Researcher: Acylphosphatase, from Bacillota, sets an antibody a mixed problem. The site joins a helix rich in charged and polar side chains to strands where greasy residues sit among basic ones. A binder has to cover the greasy part without stranding the charges. Here are the sequences; the target chain may be one domain of a longer protein.

Target, acylphosphatase: MVRYFIKVKGKVQGVGFRKYTKKIAKRYNVVGWVRNVADGTVEAEIQGKVNGVDQVIKALNRGSSSSKVRSIEVNKMKGLKKYNSFKIIYNLKV

Starting design, VH and VL: VH: EVKLLESGPGLVAPSESLSITCTISGFEFTDSDISWIRQPPGKGLEWLGVIEYDGSTSFNSLFKSRLSITRDNSKSQVFLEMDSLQTDDTAMYYCAKIELYIPFDYWGQGTSVTVSS VL: EIVMTQSPKFMSTSIGDRVNITCKATQNIDFELTWYQQKPGQSPQALIFLTKNRYTGVPARFTGSGSGTDFTLTINNVKSEDLADYFCLQHNSSPYTFGSGTKLEIK

The two are predicted to dock like this:
């Protein structure tokens, strides 16, 4: 079981990228969250078995059909969190 | 900080076995997957196999019948054993902490193994 | 198994130049390719993962591109510290295989 924080750069907002990320995470039994960031990037935290998390990272690098992923950054997080699903976080205030 | 150091026999006779120890220092050994890679003189790198933090192993199929990789978490050590060496097994042997997506790849300095009669 | 063919085998270049090093795979490896740098007398160090993503601390003058079977490492504005051997690694399928290598020399 591993937990990663991922930042995705490119044309990744307003193109169904968060829904794509959630779909892929559910397919590979990965939990966590994904959100748009004001700087135009997408951030995600993903947690699961190594093989499932690897598949999500590859899918994020490829991107959804409407997106253009220029690059990704992957950071391994210390320890695990109690997640029960994969959720889209909507920034209601920001 | 993770540091890796290989220790091996230097010279091995043909048809004999090779045993190399990788000693790891640093606070994350028990979280670490350790790979073995070799580099024959004047040639490219060959991936041999990996041992995961939980003891699971995966091997290059070309070497699988001759390889064994084990770990001892209490000593922070990983062991490579290879049987039936031939002269073309002469190489620099490395252990490495390779995490394909993570910025903290670490390689040992390597240990030279010569197979000759 | 997948053979990775690098070109050129040797290259001599000047500081400030732009250098392209290519890897060609015998089978489709999607984008599952890592670039390594090995300076003289040192162990290999990773530069770029999943074709295009620089590891932390790798200068922006190193860029990666390609997909499928054809991949390129580009070094812009070559510096004296870029003297090294460069290798690609495919990790699409076992056995994982490295490219034959490219030696880069600085004039």
């Amino acid at each position: 079981m591993v937990r990663y924080f991922i930042k995705v750069k490119g044309k990744v907002q307003g193109v169904g990228f968060r829904k794509y990320t959630k779909k892929i995470a559910k397919r590979y039994n990965v939990v966590g969250w994904v959100r748009n960031v004001a700087d135009g990037t997408v951030e995600a935290e993903i947690q699961g078995k190594v093989n499932g998390v690897d598949q999500v990272i590859k899918a994020l690098n490829r991107g959804s059909s409407s997106s253009k992923v220029r690059s990704i950054e992957v950071n391994k997080m210390k320890g695990l969190k109690k997640y029960n699903s994969f959720k889209i976080i909507y920034n209601l205030k920001v | 900080e993770v540091k890796l150091l290989e220790s091996g026999p230097g010279l091995v006779a043909p048809s004999e076995s090779l045993s190399i120890t990788c000693t790891i220092s640093g606070f994350e050994f028990t979280d670490s997957d350790i790979s073995w890679i070799r580099q024959p003189p004047g040639k490219g790198l060959e991936w041999l196999g990996v041992i995961e933090y939980d003891g699971s192993t995966s091997f290059n199929s070309l070497f699988k019948s001759r390889l064994s990789i084990t770990r001892d978490n209490s000593k922070s050590q990983v062991f490579l054993e290879m049987d039936s060496l031939q002269t073309d097994d002469t190489a620099m042997y490395y252990c490495a902490k390779i995490e394909l997506y993570i910025p903290f790849d670490y390689w040992g300095q390597g240990t030279s193994v010569t197979v000759s009669s | 198994e997948i053979v990775m063919t690098q070109s050129p085998k040797f290259m001599s270049t000047s500081i400030g130049d732009r250098v392209n090093i290519t890897c060609k795979a015998t089978q489709n490896i999607d984008f599952e390719l890592t670039w390594y740098q090995q300076k003289p007398g040192q162990s290999p160090q990773a530069l770029i993962f999943l074709t295009k993503n620089r590891y932390t601390g790798v200068p922006a003058r190193f860029t990666g591109s390609g997909s499928g079977t054809d991949f390129t490492l580009t070094i812009n504005n070559v510096k004296s510290e870029d003297l090294a051997d460069y290798f690609c690694l495919q990790h699409n399928s076992s056995p994982y295989t490295f490219g034959s290598g490219t030696k880069l020399e600085i004039k």

Modeller: Residues are numbered sequentially along each chain. Everything here is computed, not measured: each effect comes from comparing a structure prediction model's interface scores between designs, and whether any of them really binds is unknown. The starting design is the first reference.

Researcher: The first trial pairs two VH substitutions, E28D in CDR-H1 and Y101F in CDR-H3. Is the double variant a poorer binder of the target than the reference?

Modeller: Yes, a far poorer one by prediction, so the reference stays. Y101 lies against D54, I57 and V74 of the target, while E28 has no steady contact. The variant's complex is not predicted with confidence, so its new contacts can't be read. F101 keeps the aromatic ring and E28D keeps the charge, so the contacts don't explain the size of the drop, or which substitution causes it.

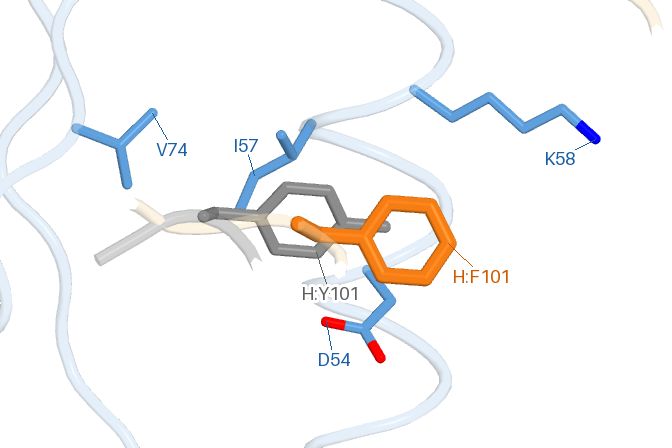
VH Y101F, with the old side chain in gray, the new one in orange and target residues D54, I57, K58 and V74 in blue. Only one of the repeated predictions is pictured each time, with dashes for its possible hydrogen bonds; the text follows the consensus of the predictions, so the two can differ.

Researcher: Next come two neighbours in CDR-H3, VH I102E and P103V. Do they help or hurt?

Modeller: They hurt, and the predicted loss is large; the reference is unchanged. I102 sits on Y4 and V74 of the target, and P103 only grazes V74. With both replaced, the model no longer places the binder reliably. A likely reason is that I102E puts a charge where a greasy side chain met a greasy patch, though the trial can't separate it from P103V.

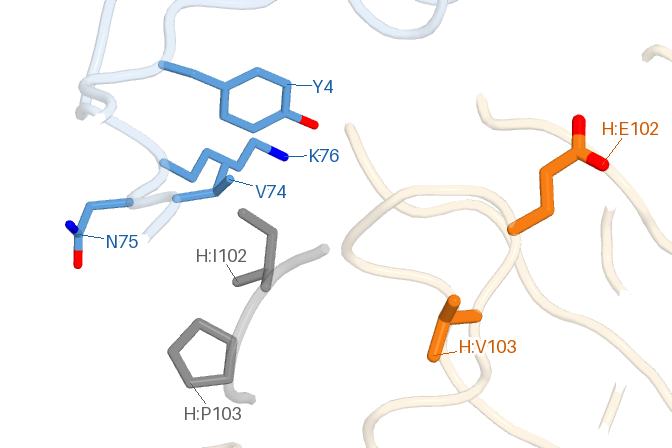
VH I102E and P103V laid onto the earlier design's pose, with target residues Y4, V74, N75 and K76.

Researcher: A four-part trial: VH Y53V in CDR-H2, VH Y101R in CDR-H3, VL E32R in CDR-L1 and VL K52Y in CDR-L2. Would this set tighten or loosen the grip on the target?

Modeller: Loosen it, by a wide predicted margin, so nothing carries forward. Y53 has no steady contact to lose. The other three do: Y101 covers D54, I57 and V74; E32 forms a salt bridge with K58; K52 hydrogen-bonds to the backbone of N61 and V69 and lies along R70. No trustworthy arrangement replaces these. E32R probably sets like charges against each other at K58, but blame can't be divided among the four.

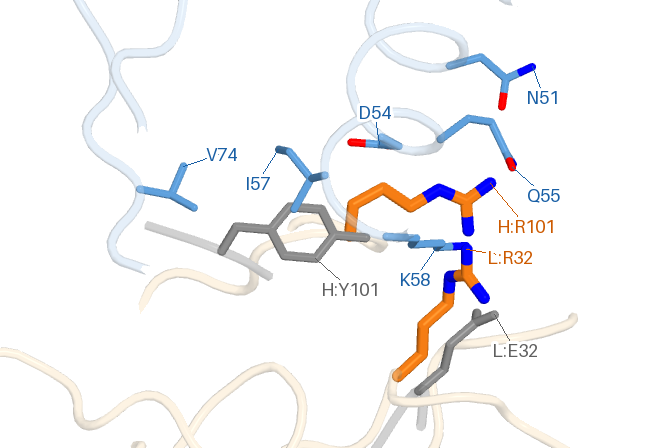
VH Y101R and VL E32R laid onto the earlier design's pose, with target residues N51, D54, Q55, I57, K58 and V74.

Researcher: True or false: relative to the reference, VL L50N with VL N53V, both in CDR-L2, would favor binding to the target.

Modeller: False; the pair is predicted to disfavor binding strongly, and the reference holds. L50 rests on N61 of the target. N53 hydrogen-bonds to N61 and to the backbone of I72. The variant gives no dependable pose to compare. Valine's side chain can't form hydrogen bonds, so N53V plausibly gives up both of those, but L50N changes at the same time.

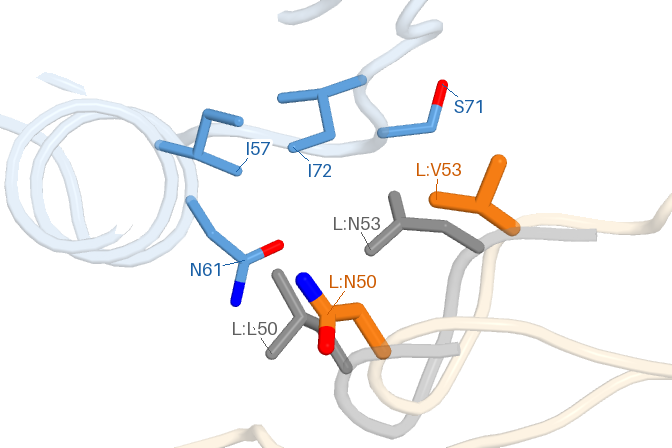
VL N53V and L50N laid onto the earlier design's pose, with target residues I57, N61, S71 and I72.

Researcher: Would swapping the reference for the variant with VL E32W in CDR-L1 and VL N53M in CDR-L2 improve our hit against the target?

Modeller: No, the predictions call it a serious setback, and the reference remains. E32 pairs its negative charge with K58 of the target, and N53 hydrogen-bonds to N61 and the I72 backbone. Tryptophan and methionine are larger or greasier, but neither is likely to replace that charge pairing or those hydrogen bonds. The model can't settle how this variant docks, and the two effects stay entangled.

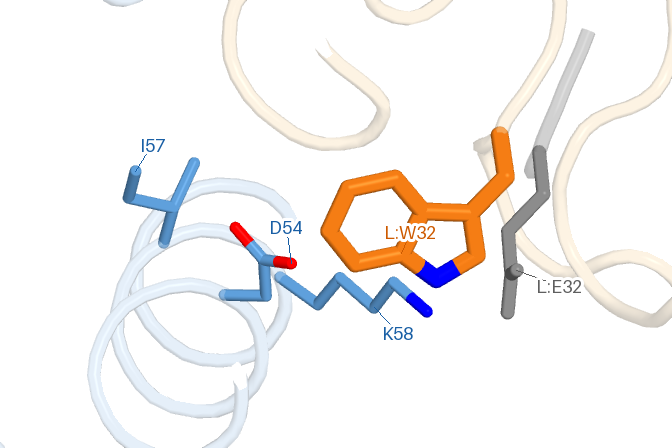
VL E32W laid onto the earlier design's pose, with target residues D54, I57 and K58.

Researcher: The same VL position again: E32K, together with VH Y53D in CDR-H2. Is this variant a poorer binder than the reference?

Modeller: Yes, much poorer as modelled, and it is set aside. E32 holds K58 through opposite charges; K32 would offer K58 a like charge, which probably repels. Y53 makes no steady contact in the reference, so the interface gives no clear view of what Y53D adds. Again the predicted complex is too uncertain to read.

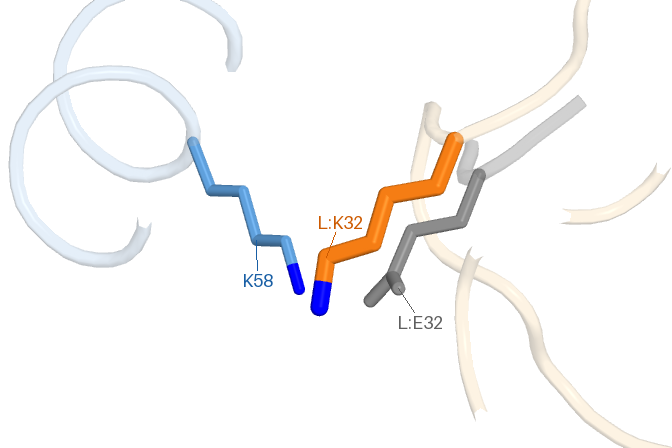
VL E32K laid onto the earlier design's pose, with target residue K58.

Researcher: Now a single substitution, VL F31H in CDR-L1. Does it help or hurt?

Modeller: It hurts, with a large predicted loss that belongs to this one position; the reference is kept. F31 spreads over K58, N61 and R62 on the target's helix. Histidine is also aromatic, but smaller and more polar, so it likely covers that surface less well. The docking itself becomes unsure.

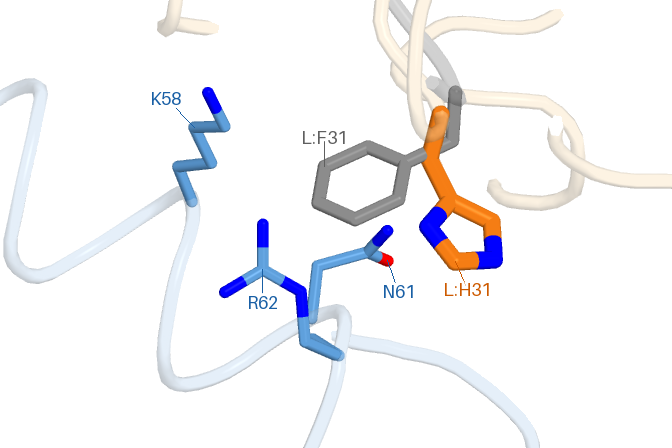
VL F31H, with target residues K58, N61 and R62.

Researcher: Four VH substitutions together: E52K and S58R in CDR-H2, Y101F and D105Q in CDR-H3. Do they tighten or loosen the grip on the target?

Modeller: Tighten it, according to the predictions, and this variant becomes the reference. F101 still covers I57 and V74, though it gives up D54, and neighbouring L100 now reaches Y4 and V53. Positions 52, 58 and 105 make no steady contact before or after. The phenylalanine plausibly suits the greasy pair I57 and V74. Still, Y101F also appears in the failed pair with E28D, so its own share is unknown, as is that of the other three.

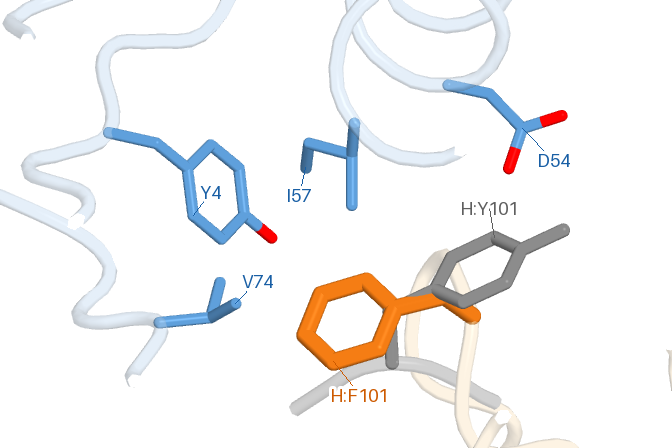
VH Y101F, with the old binder laid onto the new pose and target residues Y4, D54, I57 and V74.

Researcher: True or false: relative to the new reference, VL F49I, a framework substitution, would favor binding to the target.

Modeller: False; it is predicted to disfavor binding, a clear loss though not among the largest. The reference stays. F49 lies over I72 and V74, and I49 makes no steady contact with the target. Isoleucine is greasy too, but smaller and without the ring, so it probably falls short. Elsewhere, VH L100 loses D54, VL K52 loses V69, and VH K97 comes near K76, a like charge.

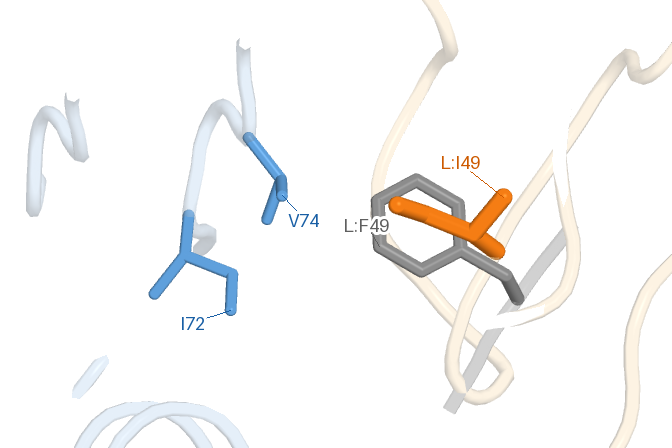
VL F49I, with target residues I72 and V74.

Researcher: Would swapping the reference for the variant with VH E99R in CDR-H3 and VL I29V in CDR-L1 improve our hit?

Modeller: Yes, a predicted improvement, and it is carried forward. E99 only brushes Y4. R99 hydrogen-bonds to Y4, lies against Y4, V50 and D54, and forms a salt bridge with D54. Reversing the charge beside an acidic residue is the likely gain. Position 29 touches nothing steadily either way, though its effect isn't isolated. The pose also shifts: F101 regains D54, while L100 leaves Y4, V50 and V53 and K97 sits near K76, a like charge.

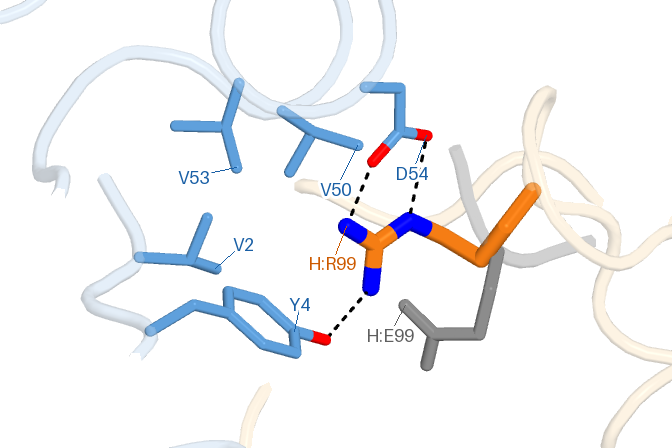
VH E99R, with the old binder laid onto the new pose and target residues V2, Y4, V50, V53 and D54.

Researcher: Four at once: VH F101S in CDR-H3, VL D30E in CDR-L1, and VL L50A and N53R in CDR-L2. Is the result a poorer binder than the reference?

Modeller: Yes, far poorer by prediction, so the reference doesn't change. F101 covers D54, I57 and V74; L50 covers K58 and N61; D30 forms a salt bridge with R62; N53 hydrogen-bonds to N61 and the I72 backbone. The new complex has no reliable pose. F101S and L50A both shrink greasy side chains, which probably costs coverage, but the four can't be ranked.

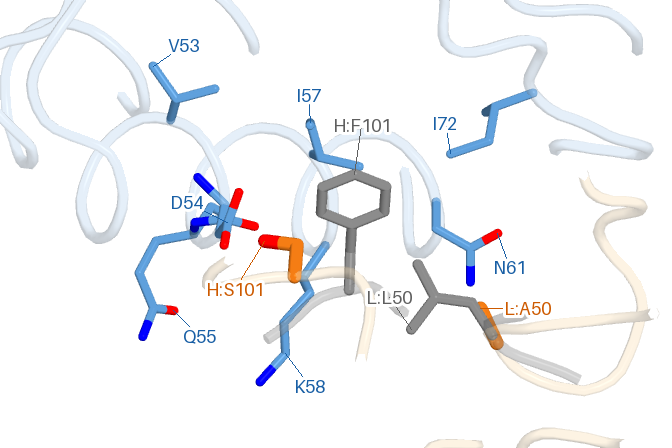
VH F101S and VL L50A laid onto the earlier design's pose, with target residues V53, D54, Q55, I57, K58, N61 and I72.

Researcher: VH Y53R in CDR-H2 with VH F101K in CDR-H3: help or hurt?

Modeller: Hurt, and badly, in the model's estimate; the pair is dropped. K101 keeps only D54, losing I57 and V74, a poor place for a charged side chain, which likely explains part of the loss. R53 merely skims V50 and N51. R99 also lets go of Y4 and V50 as packing partners. New contacts from I102 to Y4, P103 to V74 and F104 to K76 don't make up for this.

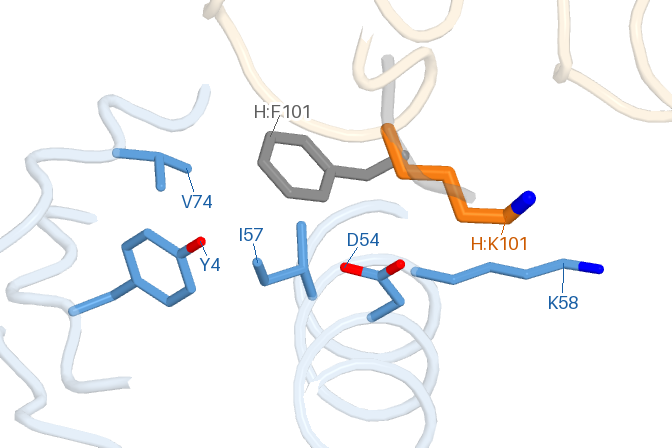
VH F101K, with target residues Y4, D54, I57, K58 and V74.

Researcher: Would VL F31D in CDR-L1 plus VL K52Y in CDR-L2 tighten or loosen the grip?

Modeller: Loosen it, with a heavy predicted penalty, leaving the reference in place. F31 covers K58, N61 and R62, while K52 hydrogen-bonds to the V69 backbone and lies along R70. An aspartate could attract the basic K58 and R62, but it is much smaller than phenylalanine and probably can't replace its coverage. No firm pose shows what either new residue does, and the two are not separated.

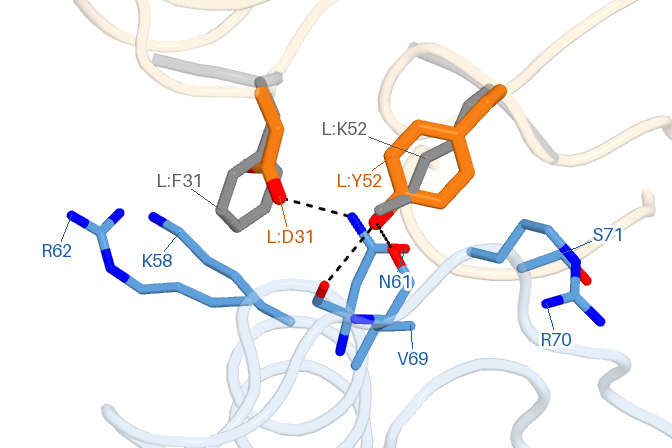
VL K52Y and F31D, with target residues K58, N61, R62, V69, R70 and S71.

Researcher: True or false: relative to the reference, VH I98T in CDR-H3 would favor binding to the target.

Modeller: True, as predicted, and T98 joins the reference. This is a single substitution, so the gain is its own, yet neither I98 nor T98 has a steady contact with the target. The contacts don't explain the improvement.

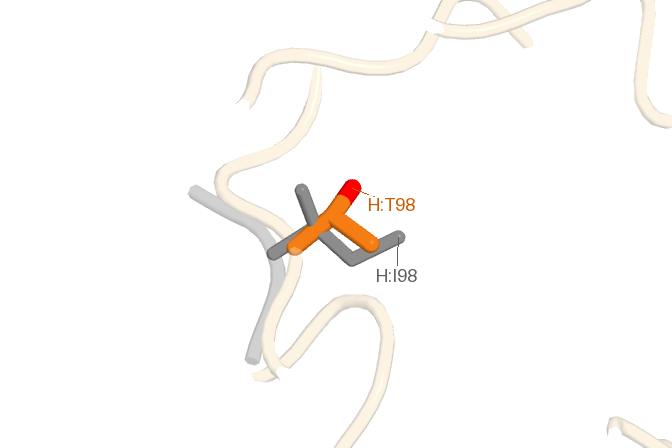
VH I98T, with no target residue close enough to be drawn.

Researcher: Would swapping the reference for the VH R99Y variant, in CDR-H3, improve our hit?

Modeller: No, it is a large setback on the predictions, and R99 stays. R99 holds D54 by a salt bridge and Y4 by a hydrogen bond; Y99 keeps no steady contact. Losing the positive charge beside D54 is the likely root. The L100 backbone hydrogen bond to D54 goes too, as do F101's contact with D54 and VL L50's with K58.

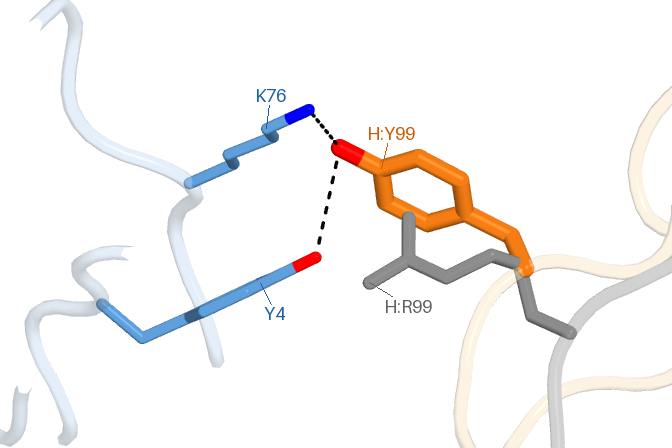
VH R99Y, with the old binder laid onto the new pose and target residues Y4 and K76.

Researcher: And VH R99M at the same position: is it a poorer binder than the reference?

Modeller: Yes, again much poorer as computed, and the reference stands. M99 still touches Y4, and F101 reaches Y4 as well, but an uncharged side chain can't form the salt bridge with D54. The L100 backbone hydrogen bond to D54 and L50's contact with K58 disappear here too.

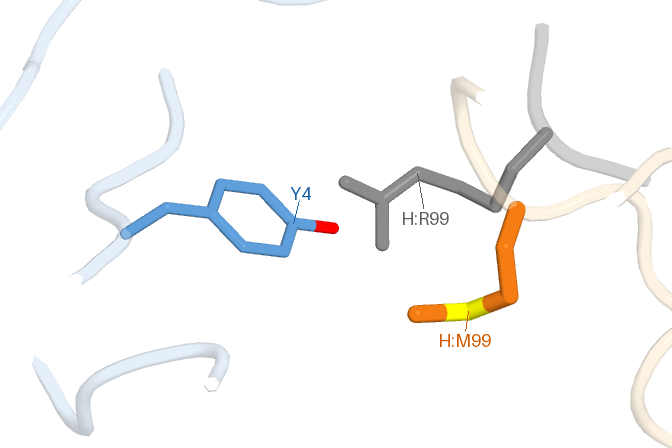
VH R99M, with the old binder laid onto the new pose and target residue Y4.

Researcher: Which design is best overall?

Modeller: The one that gains I98T, predicted to be far better than the start, with a confident modelled interface.

Final design, VH and VL: VH: EVKLLESGPGLVAPSESLSITCTISGFEFTDSDISWIRQPPGKGLEWLGVIKYDGSTRFNSLFKSRLSITRDNSKSQVFLEMDSLQTDDTAMYYCAKTRLFIPFQYWGQGTSVTVSS VL: EIVMTQSPKFMSTSIGDRVNITCKATQNVDFELTWYQQKPGQSPQALIFLTKNRYTGVPARFTGSGSGTDFTLTINNVKSEDLADYFCLQHNSSPYTFGSGTKLEIK

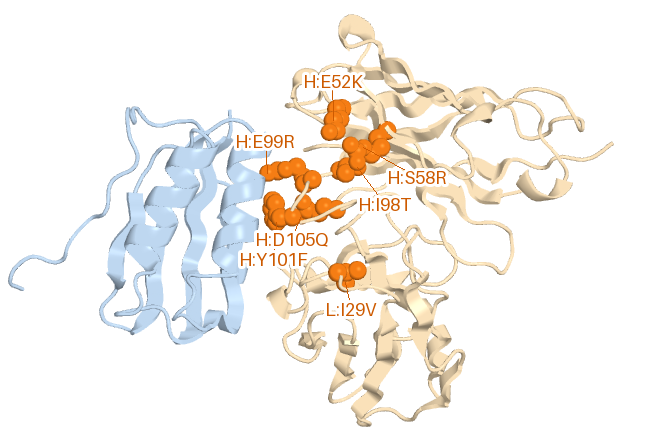
The whole final complex, with the target in pale blue, the binder in pale orange and the side chains that differ from the start as orange spheres.

Researcher: What does this target want from a binder?

Modeller: In VH, the predictions favor arginine at 99, for D54 and Y4; tyrosine and methionine each fail there alone. At 101 they favor a large aromatic over I57 and V74. Arginine, serine and lysine all appear in losing sets, though never alone.

In VL, they favor phenylalanine at 31, over K58, N61 and R62, and at 49, over I72 and V74. F31H and F49I each lose alone. E32 suits K58 by charge, and N53 suits N61 and the I72 backbone by hydrogen bonding. L50 and K52 also look worth keeping. Every change at these last four comes with others, so that advice is less certain. D30, which pairs with R62, is changed only once, also in company.

What to avoid is a positive charge facing K58, a small or charged residue in place of the aromatics, and the loss of the positive charge beside D54. E28 also deserves caution: in the final model it forms a salt bridge with K76. And I98T is a reminder that a predicted gain can come from a residue that never touches the target.